Engineer: The target is bis(5'-nucleosyl)-tetraphosphatase [asymmetrical] from Lactobacillaceae.

Target sequence: MINEIDGGTIAFQFKDNQPLYLLLKSATSNFWGYPKGHVEGNETLQQAAQRELREETGIRADIDDGFHFKVEYDMKNGHHKEVTFFVTEVPVGTPVTKQDEEISEYRWCTYDEALKLVTYDNLLPPLKKANKYIEEHYVK

Starting minibinder: SIALIVYLIIRPILLQRIKAIDQGKIPIEVEIEGEGAEKQKEIKKLVMKKLIFKFFREQEEKERTGKFTLENVLRKFKKLIRKLQHIIHNDP

Folding the sequences together gives this model.
């Protein structure tokens, strides 16, 4: 069995005292999810997450080392995938330059909107945990 | 340099892949049946070709600017192949 190891980000910004989450729509599958991609070379999971956020959205932001959530699943190609999601705060007004070849759409979603929009149920637990973490560590 | 030799081996392989995509020789999985399936296949073919050409542009720019290494060529080639496989098999 071949394992694919990804890093990803649940990127958020505060607007009107609530977190808005960045979701991306795949151009080929119409799947909505978080920015993510395979670990390259000798980079850490955090470095992969940060790089993939930048590559897919143009956003340069630091990874919060206090939160991670791993999601695992089997793919149709026979590989097993592990994605470790971190959180990162993105200042309001930061432009999104989506990677047009693979991403057809992006959206900053409220928590409730994100819960409804993500395509796969295994993306719900990391969002719920991230939302709680953000409430506990970022809200005053 | 070894990086250039490897790239010159990779490039024709990817060009043949583009031809196979254009000729409909690549079995592409879709999640939508009927008329929508053909549209999804066309989108997938277009995206796969765009990714291959993006790889060419990026590697040739690195060669032009002196940033061309074997490590990067192989790493980006592996990444490209992985992306193509995910598109073909409709993997999330």
């Amino acid at each position: 069995m071949i394992n694919e190891i990804d890093g990803g980000t649940i990127a958020f910004q505060f607007k009107d005292n609530q977190p808005l989450y960045l979701l991306l729509k795949s151009a080929t599958s119409n799947f909505w999810g978080y920015p993510k991609g395979h670990v390259e070379g000798n980079e850490t999971l955090q470095q992969a997450a940060q790089r993939e956020l930048r590559e897919e959205t143009g956003i340069r932001a630091d990874i919060d080392d206090g939160f991670h959530f791993k999601v695992e699943y089997d793919m149709k190609n026979g590989h097993h995938k592990e994605v470790t999601f971190f959180v990162t705060e993105v200042p309001v007004g930061t432009p999104v330059t989506k990677q047009d070849e693979e991403i057809s759409e992006y959206r900053w979603c409220t928590y409730d909107e994100a819960l409804k929009l993500v395509t796969y149920d295994n993306l719900l637990p990391p969002l719920k945990k991230a939302n709680k973490y953000i409430e506990e560590h970022y809200v005053k | 340099s070894i990086a250039l030799i490897v790239y010159l081996i990779i490039r024709p392989i990817l060009l043949q892949r583009i031809k196979a995509i254009d000729q409909g020789k690549i079995p592409i999985e879709v999640e939508i049946e009927g008329e929508g399936a053909e549209k999804q296949k066309e989108i997938k073919k277009l995206v796969m070709k765009k990714l291959i050409f993006k790889f060419f542009r990026e590697q040739e720019e690195k060669e032009r600017t002196g940033k061309f290494t074997l490590e990067n060529v192989l790493r980006k080639f592996k990444k490209l192949i992985r992306k193509l496989q995910h598109i073909i098999h409709n993997d999330p």

Analyst: Every structure and binding outcome here comes from computation rather than experiment.

Engineer: Is the target predicted to be bound less tightly after R57->E in the binder's helix 2?

Analyst: No, about equally tightly. R57 forms a salt bridge with target E101, while glutamate finds no lasting partner. That bridge appears dispensable, and the starting design remains the incumbent.

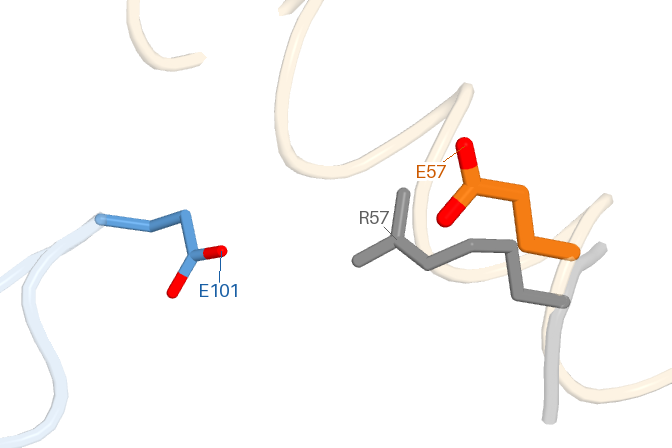
R57->E beside target E101, with the old side chain gray, the new one orange and the target blue. Each close-up shows one of several predicted models, with close polar atoms joined by dashes; the text follows the consensus of the predictions, so the two can differ.

Engineer: How would you classify the predicted effect on binding of R75->I, in helix 3?

Analyst: Increased, and this candidate becomes the incumbent. Isoleucine gives up arginine's salt bridge to target E40 but still rests against that residue. A compact, nonpolar contact may suit this spot better than a flexible charge.

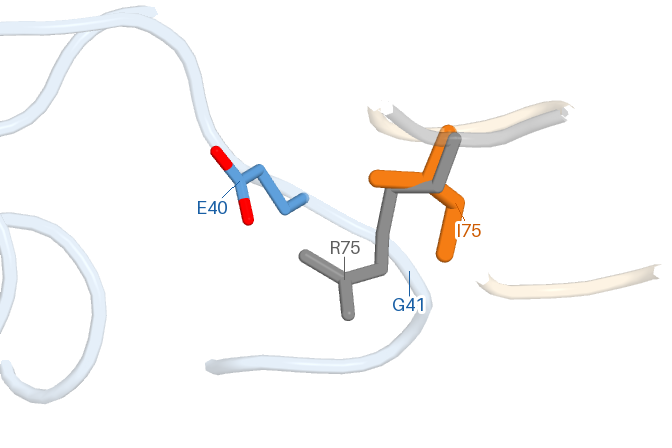
R75->I with target E40 and G41.

Engineer: Would K79->H, also in helix 3, strengthen the modelled grip?

Analyst: No, the predicted grip weakens, so K79 stays. Although close to the positive target R51, lysine forms salt bridges with target E40, E52 and E55. Histidine offers only a hydrogen bond to E40, probably too little compensation. Binder D91 also stops packing against target K76.

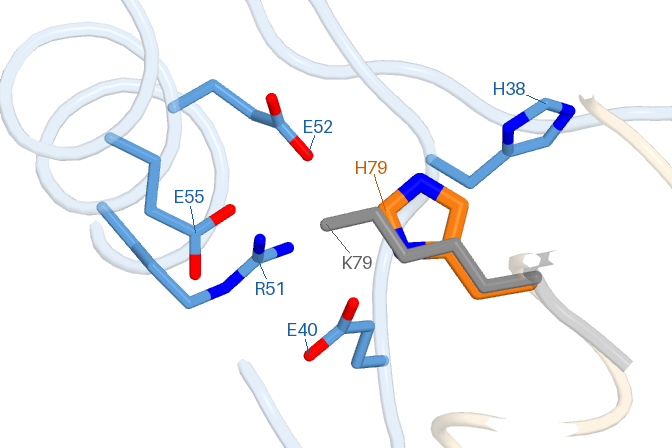
K79->H among target H38, E40, R51, E52 and E55.

Engineer: Can you tell me whether K83->N with H86->K, both in helix 3, damages the interface?

Analyst: Yes, predicted binding suffers greatly, and the incumbent stands. Asparagine loses K83's salt bridge and packing with target E102. At 86, a hydrogen bond to target E4 and contact with target M75 give way to a positive charge near target K36, which may repel it. Binder R82, H89 and D91 also lose contacts. Neither replacement can be blamed alone.

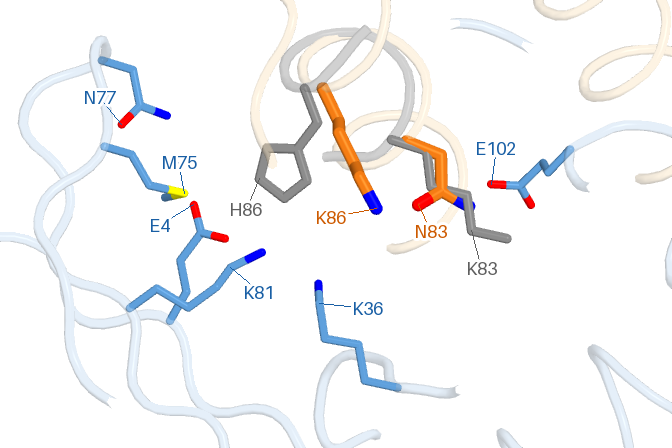
K83->N and H86->K with target E4, K36, M75, N77, K81 and E102.

Engineer: Is the interaction likely to be reinforced by P92->I, at the binder's tail end?

Analyst: No, it is predicted to stay much as it is, so proline remains. Isoleucine preserves the backbone hydrogen bonds to target Y73 and K81, which need no particular side chain, and still lies against target F31 and Y120. Packing with Y73 disappears, as do contacts from binder E29, H89 and D91, at no clear cost.

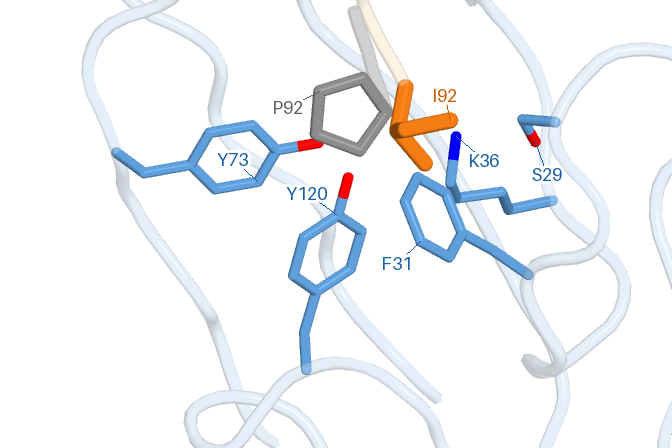
P92->I with target S29, F31, K36, Y73 and Y120.

Engineer: Should we expect looser binding after V47->H in helix 2?

Analyst: Yes, predicted binding is looser, and valine is kept. Valine sits against target T28, and histidine also reaches target A27 and E101. Binder L51 and K54 gain contact with E101, but binder Q40 loses its hydrogen bond to T28's backbone and binder E31 leaves target F31. The larger ring may disturb how the helix sits.

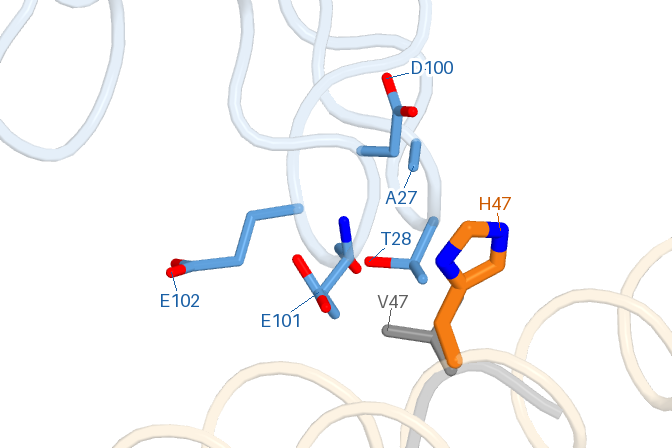
V47->H with target A27, T28, D100, E101 and E102.

Engineer: Classify the predicted effect of pairing L51->Y in helix 2 with K83->H in helix 3.

Analyst: Computed binding is sharply decreased, and neither is kept. In the incumbent, both residues lean on target E102, and K83 adds a salt bridge. The candidate cannot be placed reliably on the target, so crowding and lost charge attraction are only possible explanations.

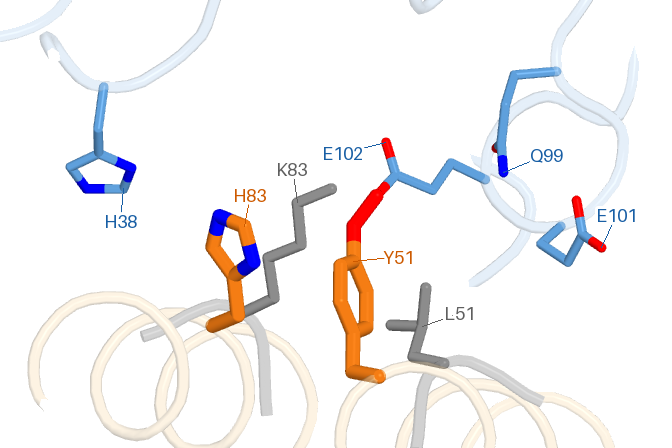
L51->Y and K83->H with target H38, Q99, E101 and E102.

Engineer: Would the loop replacements E31->I and P92->I together strengthen the predicted hold?

Analyst: No, modelled binding stays roughly where it was, leaving the incumbent in place. Binder position 31 moves from target F31 to target S29, while I92 retains proline's aromatic neighbours and backbone hydrogen bonds. Binder Q40, R82 and H89 lose contacts. Since P92->I alone is also neutral, isoleucine at 31 seems to add little.

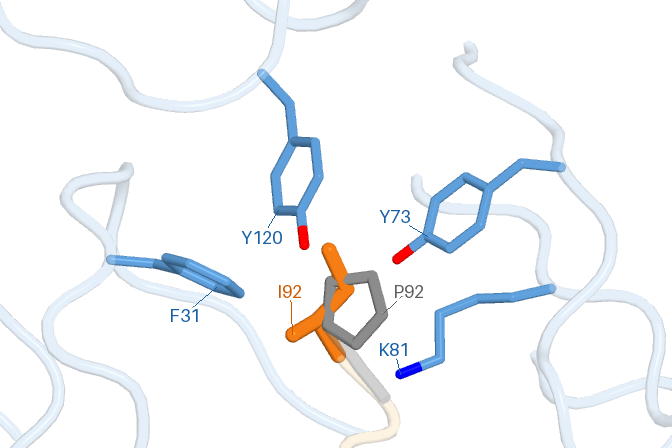
P92->I with target F31, Y73, K81 and Y120.

Engineer: Do I43->L and L51->A, together in helix 2, damage the interface?

Analyst: Yes, binding is expected to suffer badly, so both are dropped. I43 only grazes target A27, whereas L51 rests on target E102. Alanine could remove useful packing and leucine could alter the helix's fit, but with no dependable bound arrangement, the cause stays open.

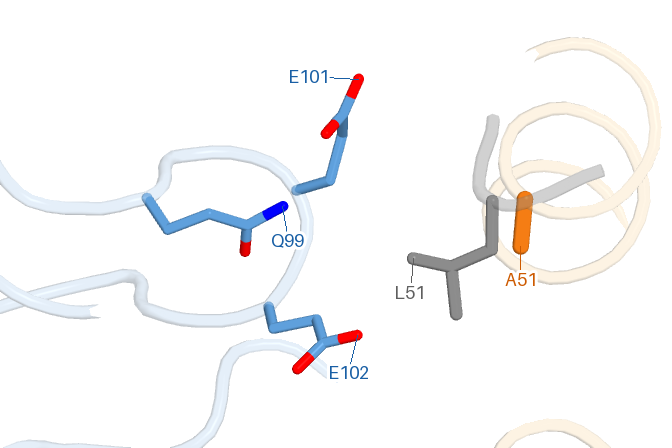
L51->A with target Q99, E101 and E102.

Engineer: Is K54->R, in helix 2, expected to reinforce the interaction?

Analyst: No, the prediction is about level, and lysine stays. K54 scarcely reaches target Q99 and E101, while arginine lies against Q99 and forms a salt bridge with E101. As at binder position 57, a bridge to that glutamate seems to count for little.

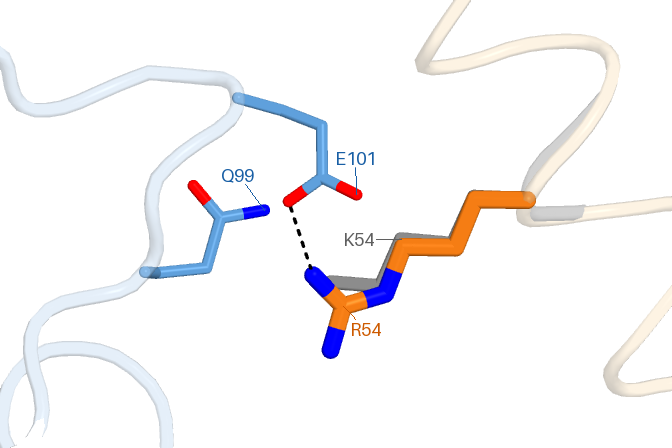
K54->R with target Q99 and E101.

Engineer: Will the modelled binding be less tight after R82->I in helix 3?

Analyst: No, it is predicted to be about as tight, and the incumbent is unchanged. Arginine lies against target E4 and H38, which isoleucine merely brushes. Binder H89 gains contact with target K76, possibly offsetting the loss.

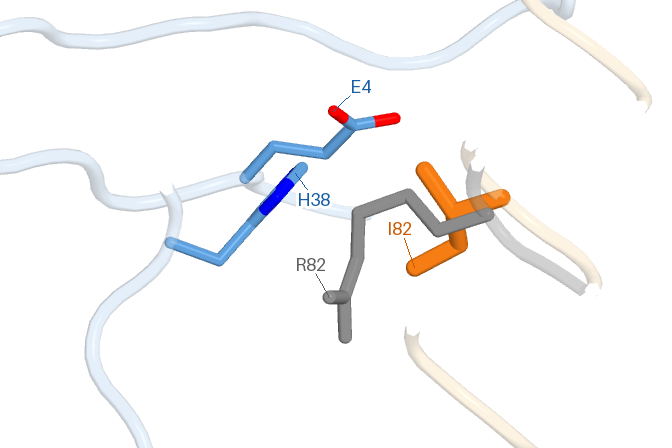
R82->I with target E4 and H38.

Engineer: Is predicted binding increased, decreased or unchanged by K54->R in helix 2 plus I75->N in helix 3?

Analyst: Decreased, so neither carries forward. R54 again bridges to target E101, while asparagine abandons I75's contact with target E40 and only skims target G41. Because K54->R alone is neutral, the loss points to I75->N, plausibly through the missing nonpolar packing.

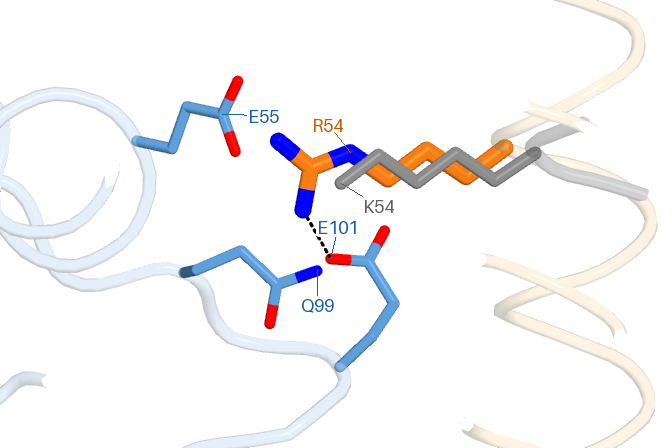
K54->R with target E55, Q99 and E101.

Engineer: Would E31->N in the loop and H89->L in helix 3 strengthen the computed grip?

Analyst: Yes, predicted binding strengthens, and this candidate is the new incumbent. Binder position 31 goes from resting on target F31 to hydrogen bonding with the backbone of target S29. Leucine keeps H89's contact with target N77 and adds packing and a backbone hydrogen bond to target K76. Either replacement, or both, could account for the gain.

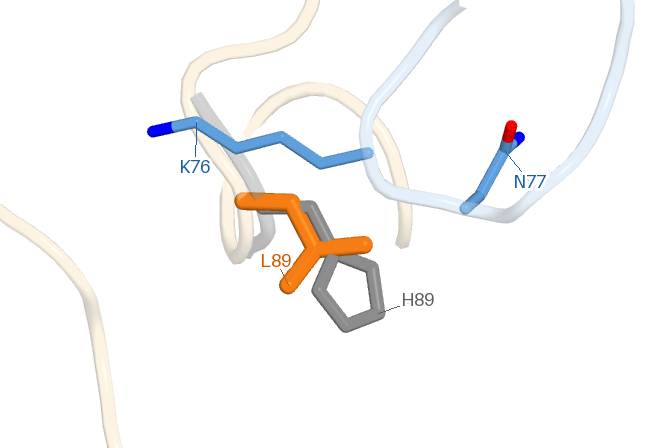
H89->L with target K76 and N77.

Engineer: Can you say whether V47->S with K54->N, both in helix 2, harms the interface?

Analyst: Yes, computed binding suffers severely, and the incumbent stands. Serine trades valine's packing against target T28 for a hydrogen bond to the backbone of target E101. N54 also hydrogen bonds to E101, which lysine hardly reaches. Polar groups must shed water to pair, so these bonds may not repay the lost packing, though the replacements' effects cannot be separated.

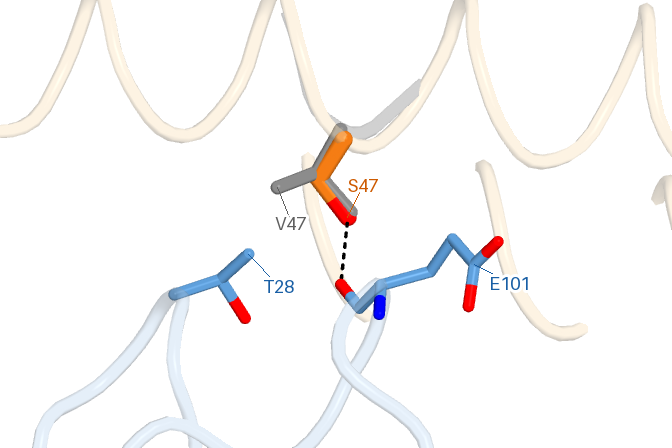
V47->S with target T28 and E101.

Engineer: Is the interaction likely to be reinforced by R82->Y in helix 3?

Analyst: Yes, it is predicted to be reinforced, and Y82 joins the incumbent. Tyrosine loses arginine's hydrogen bond to target H38, but stays against target E4 and H38 and also reaches target H79. A broad aromatic ring may cover this histidine-lined patch in a way the smaller isoleucine cannot.

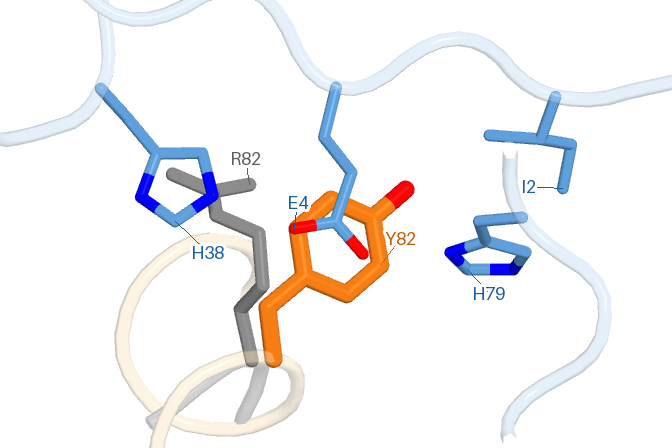
R82->Y with target I2, E4, H38 and H79.

Engineer: Is the target expected to be held less tightly after K79->Y in helix 3?

Analyst: No, about equally tightly in the prediction, so lysine remains. The salt bridges to target E40, E52 and E55 go, as does the like charge near target R51. Tyrosine instead lies along target H38, V39 and E40 and hydrogen bonds to V39's backbone. That packing may supply the compensation histidine lacks here.

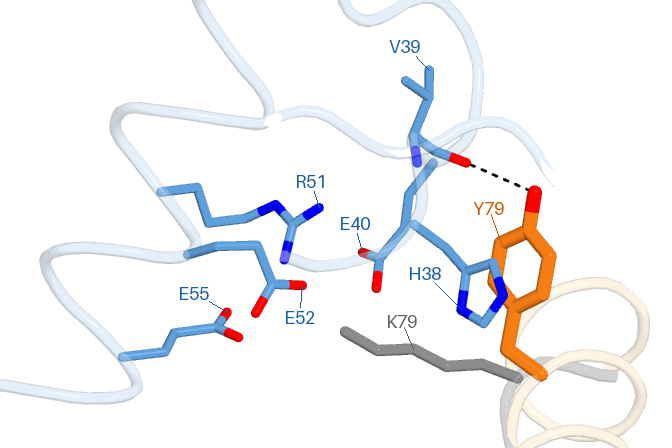
K79->Y with target H38, V39, E40, R51, E52 and E55.

Engineer: How do you classify Q40->D in helix 2 combined with K83->G in helix 3?

Analyst: Predicted binding is decreased, and both are set aside. The shorter aspartate loses Q40's hydrogen bond to the backbone of target T28. Glycine loses K83's packing and salt bridge with target E102, and may also loosen the helix. Binder N31 shifts its hydrogen bond from target S29 to T28, and binder R57 bridges to target E101, apparently without making up the difference. Each replacement's share is unclear.

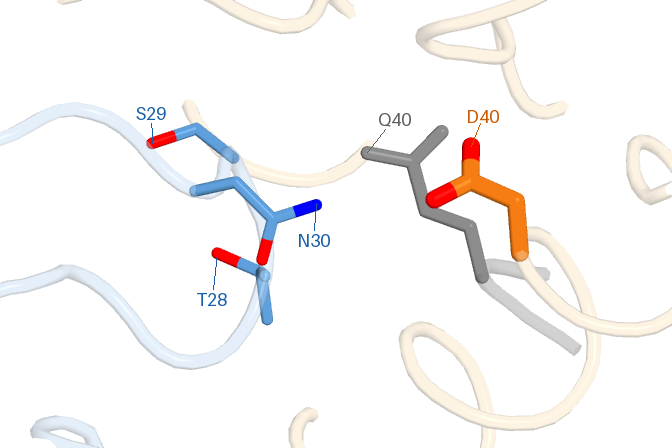
Q40->D with target T28, S29 and N30.

Engineer: Would the loop replacements I32->E and D91->S strengthen the modelled grip?

Analyst: No, predicted binding stays about level, and neither is adopted. Glutamate hydrogen bonds to target N30, which I32 only grazes. Serine gives up D91's packing against target M75 and K76 and its hydrogen bonds to the backbone of target K76 and N77. Binder Q85 also stops packing against N77. The gain and losses may cancel, or each may be small.

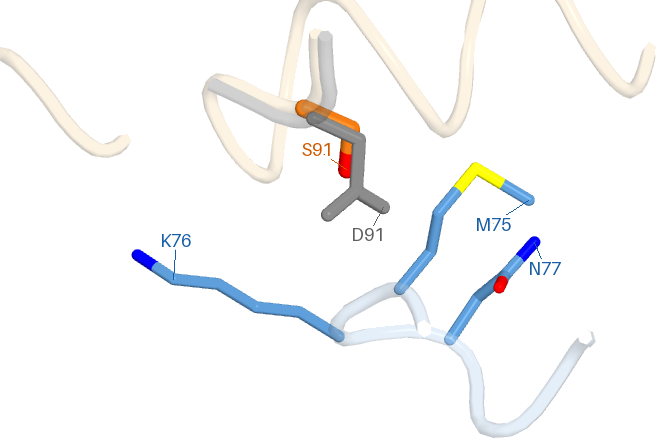
D91->S with target M75, K76 and N77.

Engineer: Which candidate ranks best overall?

Analyst: The one carrying E31->N, R75->I, R82->Y and H89->L. It is predicted to bind far better than the start, with a confidently modelled interface.

Its sequence: SIALIVYLIIRPILLQRIKAIDQGKIPIEVNIEGEGAEKQKEIKKLVMKKLIFKFFREQEEKERTGKFTLENVLIKFKKLIYKLQHIILNDP

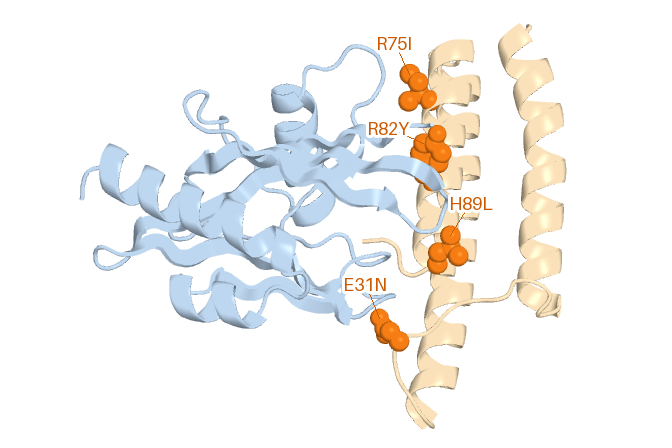
The whole final complex, with the target pale blue, the binder pale orange and the side chains that differ from the start as orange spheres.

Engineer: What does this target want from a binder?

Analyst: The predictions favor close packing along helix 3, with selected positive charges. They prefer nonpolar isoleucine at binder position 75 against target E40, and aromatic tyrosine at 82 against target E4, H38 and H79. Binder position 79 takes lysine to pair with the target's glutamates or tyrosine to pack nearby, but fares worse with histidine. Binder N31 and L89 are favored as a pair, beside target S29 and target K76 and N77 respectively.

On helix 2, they favor a small nonpolar valine at 47 against target T28. Binder L51 and K83 at target E102, and binder H86 near target E4, also look worth preserving, though that evidence comes only from combined replacements. Binder positions 57 and 92 tolerate the changes tried.

The predictions argue against exchanging packing at binder positions 47 or 75 for short polar side chains, and perhaps against placing a positive charge near target K36. Extra salt bridges to target E101 bring no clear predicted gain.